# Reshaping an antibody interface with acetolactate synthase small subunit

The starting design was an antibody Fv, a pair of heavy and light variable domains, directed at the small subunit of acetolactate synthase. All structures and effects described here are a model's predictions and have not been checked by experiment.

Target sequence: MRHVISLLIENESGALSRVSGLFSARGYNIESLTVAPTEDASMSRMTIVTSGSDDIIEQITKQLNKLVEVIKVVDISESAHIERELMITKVRATGKDRDEMKRMADIFRARVIDVTDTSYVIELTGNQSKLDAFIDAIEPALILEIVRSGVCGIGRGDRILKV

Starting design: VH: QVQLKESGPGILQPSQTLSLTCSFSGFSLSYEQGTSSWIRQPSGKGLEWLAHISITDVERYNPSLKSRLKISKDTSNNQVFLKITSVDTADTATYYCVQRLGYYWGQGTSVTVSS VL: DIVLTQSPGSLAVSLGQRATISCRASESVDTRVKSTLHWYQQKPGQPPKLLIYRATKRASGIPDRFSGSGSRTDFTLTINPVEADDVATYYCQQDLSYPPTFGAGTKLEIK

Backbone model:
């Protein structure tokens, strides 16, 4: 079962290594990991996507809470939440494919952000389902490059992740 | 909930035109349906892709049957169609409506071409 | 056309054991950015059901005991542990080249 775990961590040079090392040392799979500083430069928000049984996820949460740099851990997938991921896709856009790729971007409400004689770069933000649908809608031979940012997640409602 | 239902003639004679309709519902966003495909399976045998039409109306056909196939769609009525001209007994199969490149399958409709 | 060769054609496995199904493509089914190899399960009287897409990714609702691996021309579906509900025929499919093609299938049975 897929879980989205949100962490608030101290901005220490070794903090990311300790978090990723916990997963590596125990054989836990990291499907996605994103991190960026908060408005407080001493702290960062991290989002980890992993899969496992409820028992495995409980163990992950307990082990993360034991790390000195980890301030707060929440499995946001246990409640209503929002996930977003940025995807940047380079596609072949020659001849008839040029109009096709533009229409594809419009249908997904994506943005063409770079244009050459032979290619487009298309920016799309959405959840995993939308990004996968976009890739599925394009003939595979037309896709030249895919870059995904990883997931950002936040709980719905008025609760916040803070100290 | 996404639902797909194929309909067709059941039984045809050789040389007739097979017309298949897929009716679908339950997609909340226009892009979730994705590419619409037709795939067939003769009894006790494997799967054969026939044709697809993309969300931007790009049509592709199996080259071995291309001159006999026509795929089309009616977006306003949530329907996808397949015609196969000049059928023979080799066209006897279960025909599946497939959405989103295999994420969604109908139950299939059996077509028998008997002499 | 890209020919997909599945092996074995049939497989009998005891409950709780590992089943391994191979799919070999006549040419690479990978692009620079993704694999176009997919796996389906079909039970008698039912349509195929997507298990694994892009060689390694589980479709929605597919349990972790199903996994896919491989690249280019050589792909593997692994079922571990095998359960009674897994009795079915398994197909690989490529969608890089037109026409998209399927393997001939591998029938899984319980010993």
């Amino acid at each position: 079962m897929r879980h989205v775990i949100s962490l608030l961590i101290e901005n220490e040079s070794g903090a990311l290594s300790r978090v990723s090392g916990l997963f590596s040392a125990r054989g836990y799979n990291i499907e996605s990991l994103t991190v960026a500083p908060t408005e407080d430069a001493s702290m960062s928000r991290m989002t980890i996507v992993t899969s496992g049984s409820d028992d495995i996820i409980e163990q992950i949460t307990k082990q993360l809470n034991k790390l000195v740099e980890v301030i707060k851990v929440v499995d946001i997938s246990e409640s209503a939440h929002i996930e977003r991921e940025l995807m940047i896709t380079k596609v072949r856009a020659t001849g008839k494919d040029r109009d096709e790729m533009k229409r594809m971007a419009d249908i997904f409400r994506a943005r063409v952000i770079d244009v050459t004689d032979t290619s487009y770069v298309i920016e799309l933000t959405g959840n995993q389902s939308k990004l996968d649908a976009f890739i599925d809608a394009i003939e595979p031979a037309l896709i030249l490059e895919i870059v995904r940012s990883g997931v950002c997640g936040i709980g719905r409602g008025d609760r916040i992740l803070k100290v | 909930q996404v639902q797909l239902k194929e309909s067709g003639p059941g039984i045809l004679q050789p040389s007739q035109t097979l017309s298949l309709t897929c009716s679908f519902s339950g997609f909340s966003l226009s892009y979730e349906q994705g590419t619409s495909s037709w795939i067939r399976q003769p009894s006790g045998k494997g799967l054969e892709w026939l044709a697809h039409i993309s969300i931007t109306d790009v049509e592709r056909y199996n080259p071995s049957l291309k001159s006999r196939l026509k795929i089309s769609k009616d977006t306003s009525n949530n329907q996808v169609f397949l015609k196969i001209t000049s059928v023979d007994t080799a066209d006897t199969a279960t025909y599946y409506c497939v959405q989103r490149l295999g994420y969604y399958w109908g139950q299939g409709t059996s077509v028998t071409v008997s002499s | 056309d890209i020919v997909l060769t599945q092996s074995p054609g049939s497989l009998a496995v005891s409950l709780g054991q590992r089943a391994t199904i191979s799919c070999r493509a006549s040419e690479s089914v990978d692009t620079r950015v993704k694999s176009t190899l997919h796996w389906y399960q079909q039970k008698p009287g039912q349509p195929p059901k997507l298990l694994i897409y892009r060689a390694t990714k589980r479709a929605s609702g597919i349990p972790d005991r199903f996994s896919g691996s491989g690249s280019r021309t050589d792909f593997t579906l692994t079922i571990n542990p095998v359960e009674a509900d897994d009795v079915a025929t398994y197909y690989c499919q490529q969608d890089l080249s037109y026409p998209p093609t399927f393997g001939a299938g591998t029938k899984l049975e319980i010993k």

Residues are numbered sequentially along each chain, not by an antibody numbering scheme, and antibody residues are marked heavy or light.

The Fv sat across a largely helical surface. Heavy Tyr31 lay against target Phe108, Lys130 and Ala133, while heavy Ile55 and Thr56 covered the helix running from target Glu100 to Ile107. Heavy Arg100, Leu101 and Tyr103 gathered around target Asp136, as did light Arg54. Light CDR-L1 stretched over target Pro140 and on to the strand carrying Glu145 and Ile146.

Each candidate was made from the current lead, the best design up to that point, and compared with it.

## The acidic patch around target Asp136

The first candidate carried heavy L101N in CDR-H3 and was predicted to bind about as well as the starting design. The leucine had rested against target Asp136, whereas the asparagine only grazed it. A polar amide is a reasonable neighbor for a carboxylate, but it formed no new bond here, and the light chain lost hydrogen bonds to target Asp132 and Glu139. The starting design remained the lead.

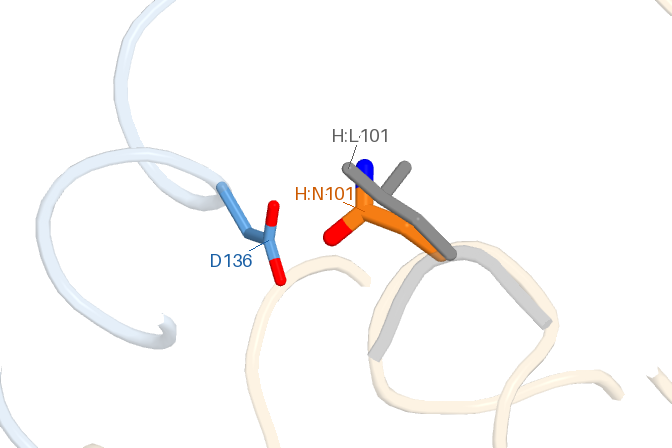
Heavy L101N beside target Asp136, with the old side chain in gray, the new one in orange and target residues in blue. Only one of the repeated predictions is pictured each time, with dashes for its possible hydrogen bonds; the description keeps to bonds found in a majority of the models.

Pairing heavy L101N with heavy Y103R, also in CDR-H3, gave a better predicted binder. Heavy Asn101 now lay against target Asp136, and heavy Arg103 replaced the tyrosine's hydrogen bond to that aspartate with a salt bridge. Since L101N alone had made little difference, the added charge pairing was the likely source of the gain, though the asparagine may have helped in this setting. Both changes entered the current lead.

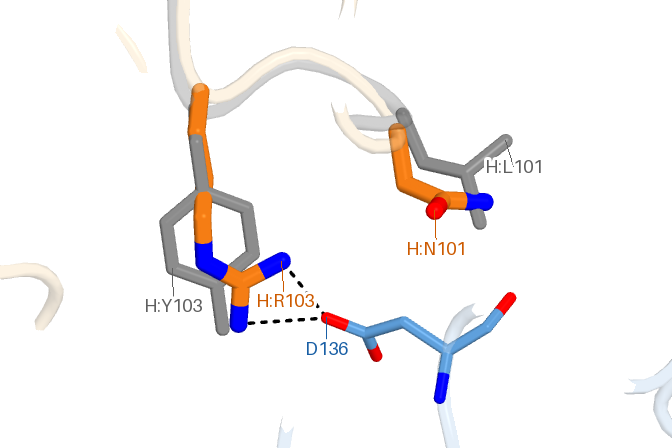
Heavy Y103R and L101N with target Asp136.

Light R54F, in CDR-L2, had a neutral predicted effect. The arginine had formed salt bridges with target Asp132 and Asp136, hydrogen-bonded to the Asp132 backbone and touched Ile135. The phenylalanine made no lasting contact, and CDR-L1 also lost some packing. Meanwhile, heavy Asn101 gained a hydrogen bond to the target Asp136 backbone and light Leu96 reached target Ala141. These gains may have offset the losses, a reminder that a well-connected residue can be replaceable. The lead kept its arginine.

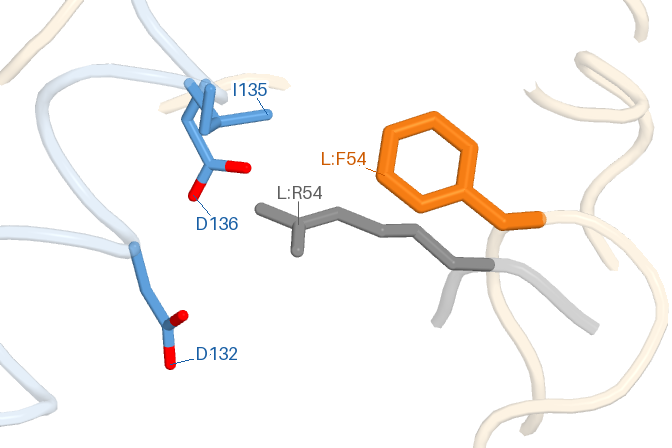
Light R54F near target Asp132, Ile135 and Asp136.

## Target Phe108 and the surrounding surface

With heavy Y31W in CDR-H1, the design was predicted to bind better. Tryptophan met the same target residues as tyrosine had: Phe108, Lys130 and Ala133. The partners alone therefore did not explain the gain, but a broader ring plausibly covered more of the nonpolar surface offered by the phenyl ring, the alanine methyl and the lysine's hydrocarbon stem. This candidate became the current lead.

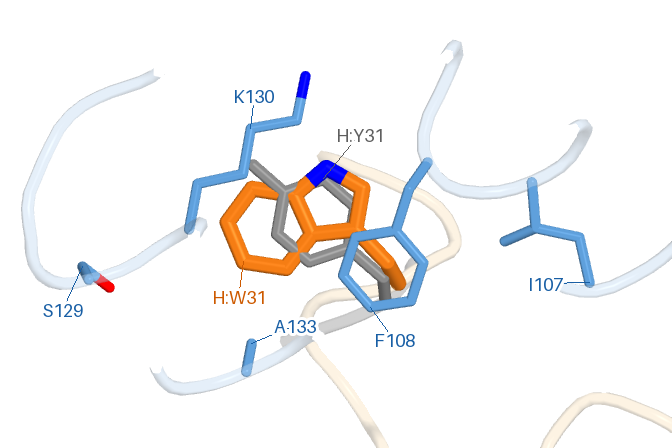
Heavy Y31W among target Ile107, Phe108, Ser129, Lys130 and Ala133.

Heavy W31I together with heavy T56Q made a far poorer predicted binder. The model could not place this Fv on the target with confidence, so there were no reliable new contacts to inspect. Isoleucine removed the broad ring beside target Phe108. Glutamine replaced a compact CDR-H2 threonine that had hydrogen-bonded to target Glu100 and Arg103 and nestled against Met104. Either change could have caused the drop, and neither was kept.

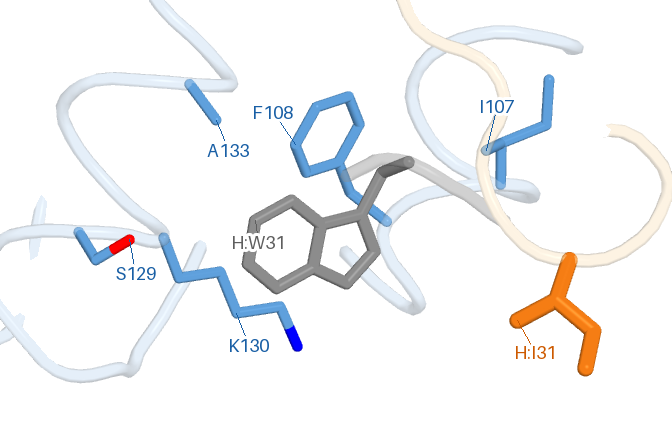
Heavy W31I, with the variant laid onto the earlier design's pose, near target Ile107, Phe108, Ser129, Lys130 and Ala133.

For heavy W31E combined with light V33Y, the predicted effect was strongly negative. Again no dependable binding arrangement emerged. Glutamate put a charge where tryptophan had covered mostly nonpolar surface, while tyrosine added bulk where a CDR-L1 valine had fitted against target Ile143, Glu145 and Ile146. This candidate and the previous one both gave up heavy Trp31, which suggested that the ring mattered, but each carried a second change. The lead stayed as it was.

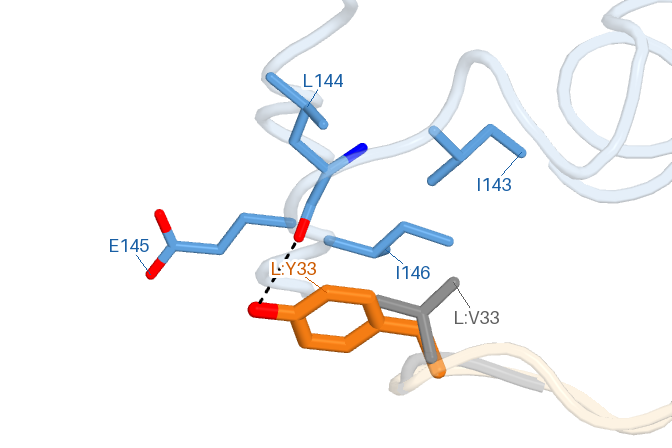
Light V33Y beside target Ile143, Leu144, Glu145 and Ile146.

## The CDR-H3 arginines

Heavy R103S, on its own, was predicted to bind much worse. Serine is short and uncharged, and it kept no stable contact where arginine had bridged to target Asp136. Heavy Arg100 also shifted, leaving target Ala133 and hydrogen-bonding to Ser129. Taken with the earlier tyrosine, this suggested that the position needed the length to reach the aspartate and benefited further from a positive charge. Heavy Arg103 was retained.

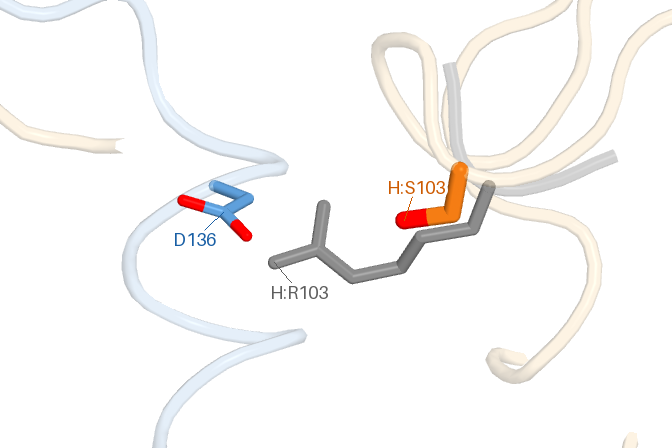
Heavy R103S and target Asp136.

A candidate with heavy R100L and light V33L was a much poorer predicted binder. Its placement on the target was too uncertain to interpret. In the current lead, heavy Arg100 lay against target Ala133, and light Val33 against target Ile143, Glu145 and Ile146. Removing a positive charge near the acidic patch seemed a more drastic step than slightly enlarging a nonpolar side chain, but this pair could not separate the two. Both changes were dropped.

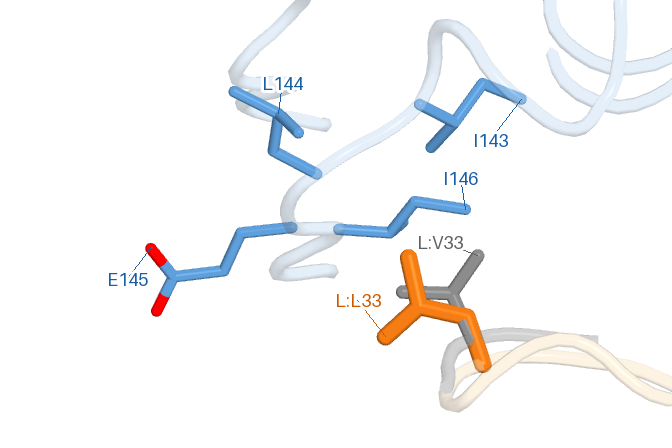
Light V33L alongside target Ile143, Leu144, Glu145 and Ile146.

## Around target Glu139 and Pro140

The predicted effect of heavy S54R with light K34F was positive. In CDR-H2, the serine had scarcely reached target Glu100, whereas the longer arginine hydrogen-bonded to the target Ala137 backbone and lay along Glu139. In CDR-L1, the lysine had touched target Ile135 and Pro140, and the phenylalanine settled against Pro140 and Ile143, nonpolar partners well suited to a ring.

Light Leu96 also gained contact with target Ala141, while light Tyr53 and Arg54 lost hydrogen bonds to target Asp132. Both changes made chemical sense, and their contributions could not be separated. They passed together into the current lead.

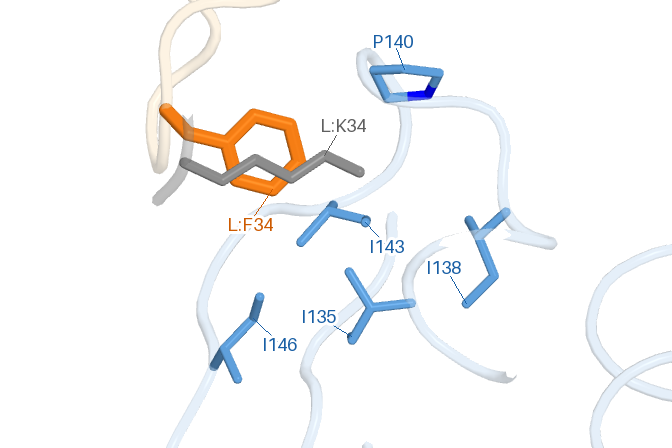
Light K34F among target Ile135, Ile138, Pro140, Ile143 and Ile146.

Heavy R60K, in CDR-H2, left predicted binding essentially unchanged. This arginine had formed a salt bridge with target Glu139 in the starting design, but by now only brushed it, so little was lost when lysine made no regular contact. Heavy Arg54 traded its hydrogen bond to target Ala137 and its packing on Glu139 for salt bridges with target Glu100 and Glu139, with no evident net benefit. The change was not adopted.

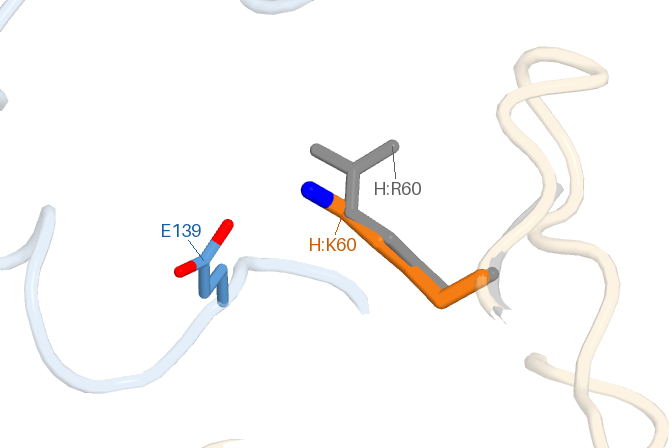
Heavy R60K near target Glu139.

Heavy R100H plus light D95I was predicted to bind worse. Histidine still touched target Ala133 but lacked the salt bridge to Asp136 that arginine made in this lead, as expected of a shorter, mostly neutral side chain. In CDR-L3, isoleucine sat against target Pro140, which the aspartate had hardly reached. The light chain gained other nonpolar contacts too, but heavy Ile55 lost target Phe108 and heavy Asn101 lost Asp136. The heavy-chain losses may have outweighed the new packing, although neither change was tested alone. The lead was unchanged.

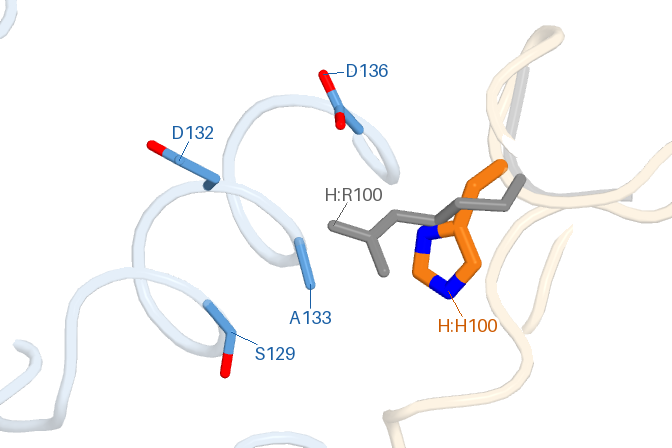
Heavy R100H with target Ser129, Asp132, Ala133 and Asp136.

## The strand facing CDR-L1

Light V33F and light D95P together produced a poorer predicted binder. The phenylalanine touched target Ile146 but gave up the valine's contacts with Ile143 and Glu145. Proline, like the aspartate before it, only skimmed target Pro140, and light Thr36 lost its contact there. Heavy Arg54 again switched to its salt-bridged arrangement. A rigid ring may have fitted the strand badly, or proline may have strained CDR-L3. Neither change was carried forward.

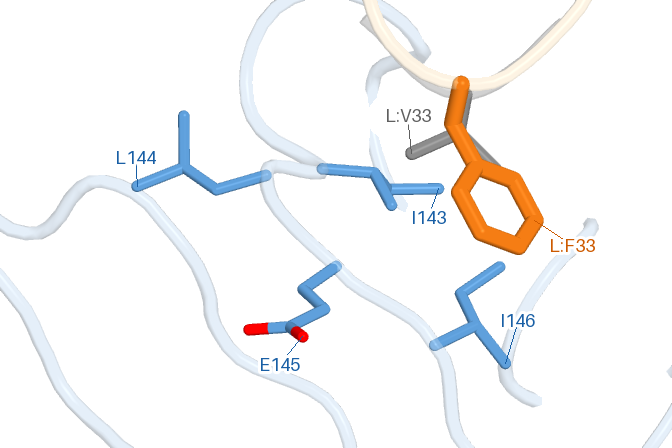
Light V33F by target Ile143, Leu144, Glu145 and Ile146.

Light V33M was predicted to bind about as well as the current lead. The flexible methionine kept target Ile143 and Glu145 and extended to Leu144 and Ile146, while light Arg32 gained a hydrogen bond to the target Leu144 backbone. However, light Phe34 lost target Pro140 and light Leu96 lost Ala141. Wider coverage of the strand seemed to come at the expense of packing next door, and valine stayed.

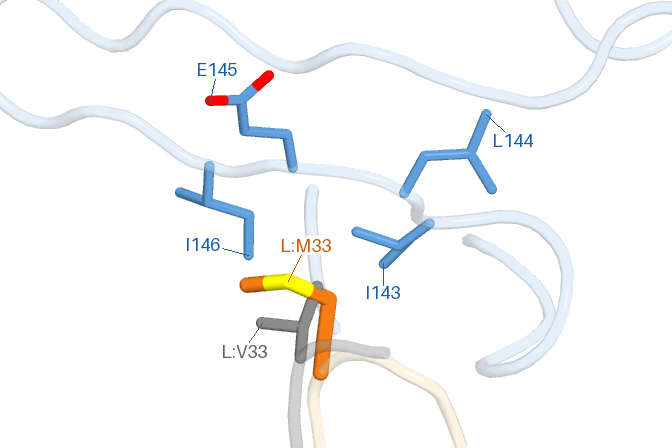
Light V33M along target Ile143, Leu144, Glu145 and Ile146.

For light V33L with light Y98W, the predicted effect was again neutral, and the lead was retained. Leucine spanned target Ile143 through Ile146, with the same losses at light Phe34 and Leu96 seen with methionine. In CDR-L3, tryptophan failed to maintain the tyrosine's contact with target Glu139. Leucine at light position 33 was thus tolerated here, which pointed toward heavy R100L as the cause of the earlier large drop, although the lead had changed in between.

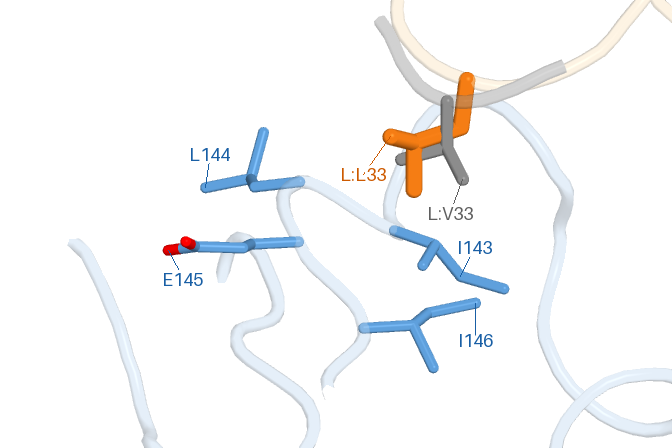
Light V33L next to target Ile143, Leu144, Glu145 and Ile146.

## The resulting interface

The best design carried heavy Y31W, S54R, L101N and Y103R, along with light K34F. It was predicted to bind far better than the starting design, and its interface was modelled with confidence.

Final design: VH: QVQLKESGPGILQPSQTLSLTCSFSGFSLSWEQGTSSWIRQPSGKGLEWLAHIRITDVERYNPSLKSRLKISKDTSNNQVFLKITSVDTADTATYYCVQRNGRYWGQGTSVTVSS VL: DIVLTQSPGSLAVSLGQRATISCRASESVDTRVFSTLHWYQQKPGQPPKLLIYRATKRASGIPDRFSGSGSRTDFTLTINPVEADDVATYYCQQDLSYPPTFGAGTKLEIK

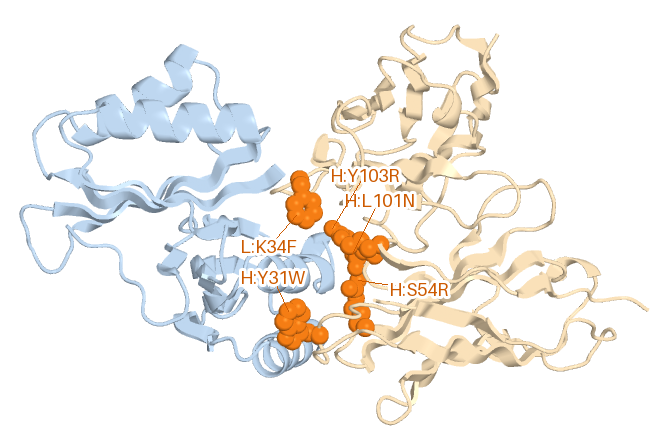
The whole final complex, with the target in pale blue, the Fv in pale orange and side chains that differ from the start as orange spheres.

For this target, the predictions favor long, positively charged side chains around Asp136. The evidence is clearest for heavy Arg103, and less direct for heavy Arg100. Light Arg54 joins the same cluster but appears replaceable. A broad aromatic at heavy position 31 suits target Phe108, Lys130 and Ala133, with heavy Ile55 and Thr56 covering the helix around target Met104. Heavy Arg54 and light Phe34 are favored as a pair, with the arginine reaching target Ala137 and Glu139 and the ring covering Pro140 and Ile143.

Along the target strand, valine at light position 33 is sufficient, and longer aliphatic side chains bring no predicted gain. The predictions argue most firmly against a short, neutral residue at heavy position 103. They also advise caution about removing the ring at heavy 31 or the charge at heavy 100, and about placing an aromatic at light 33, though those changes were only seen in combination with others.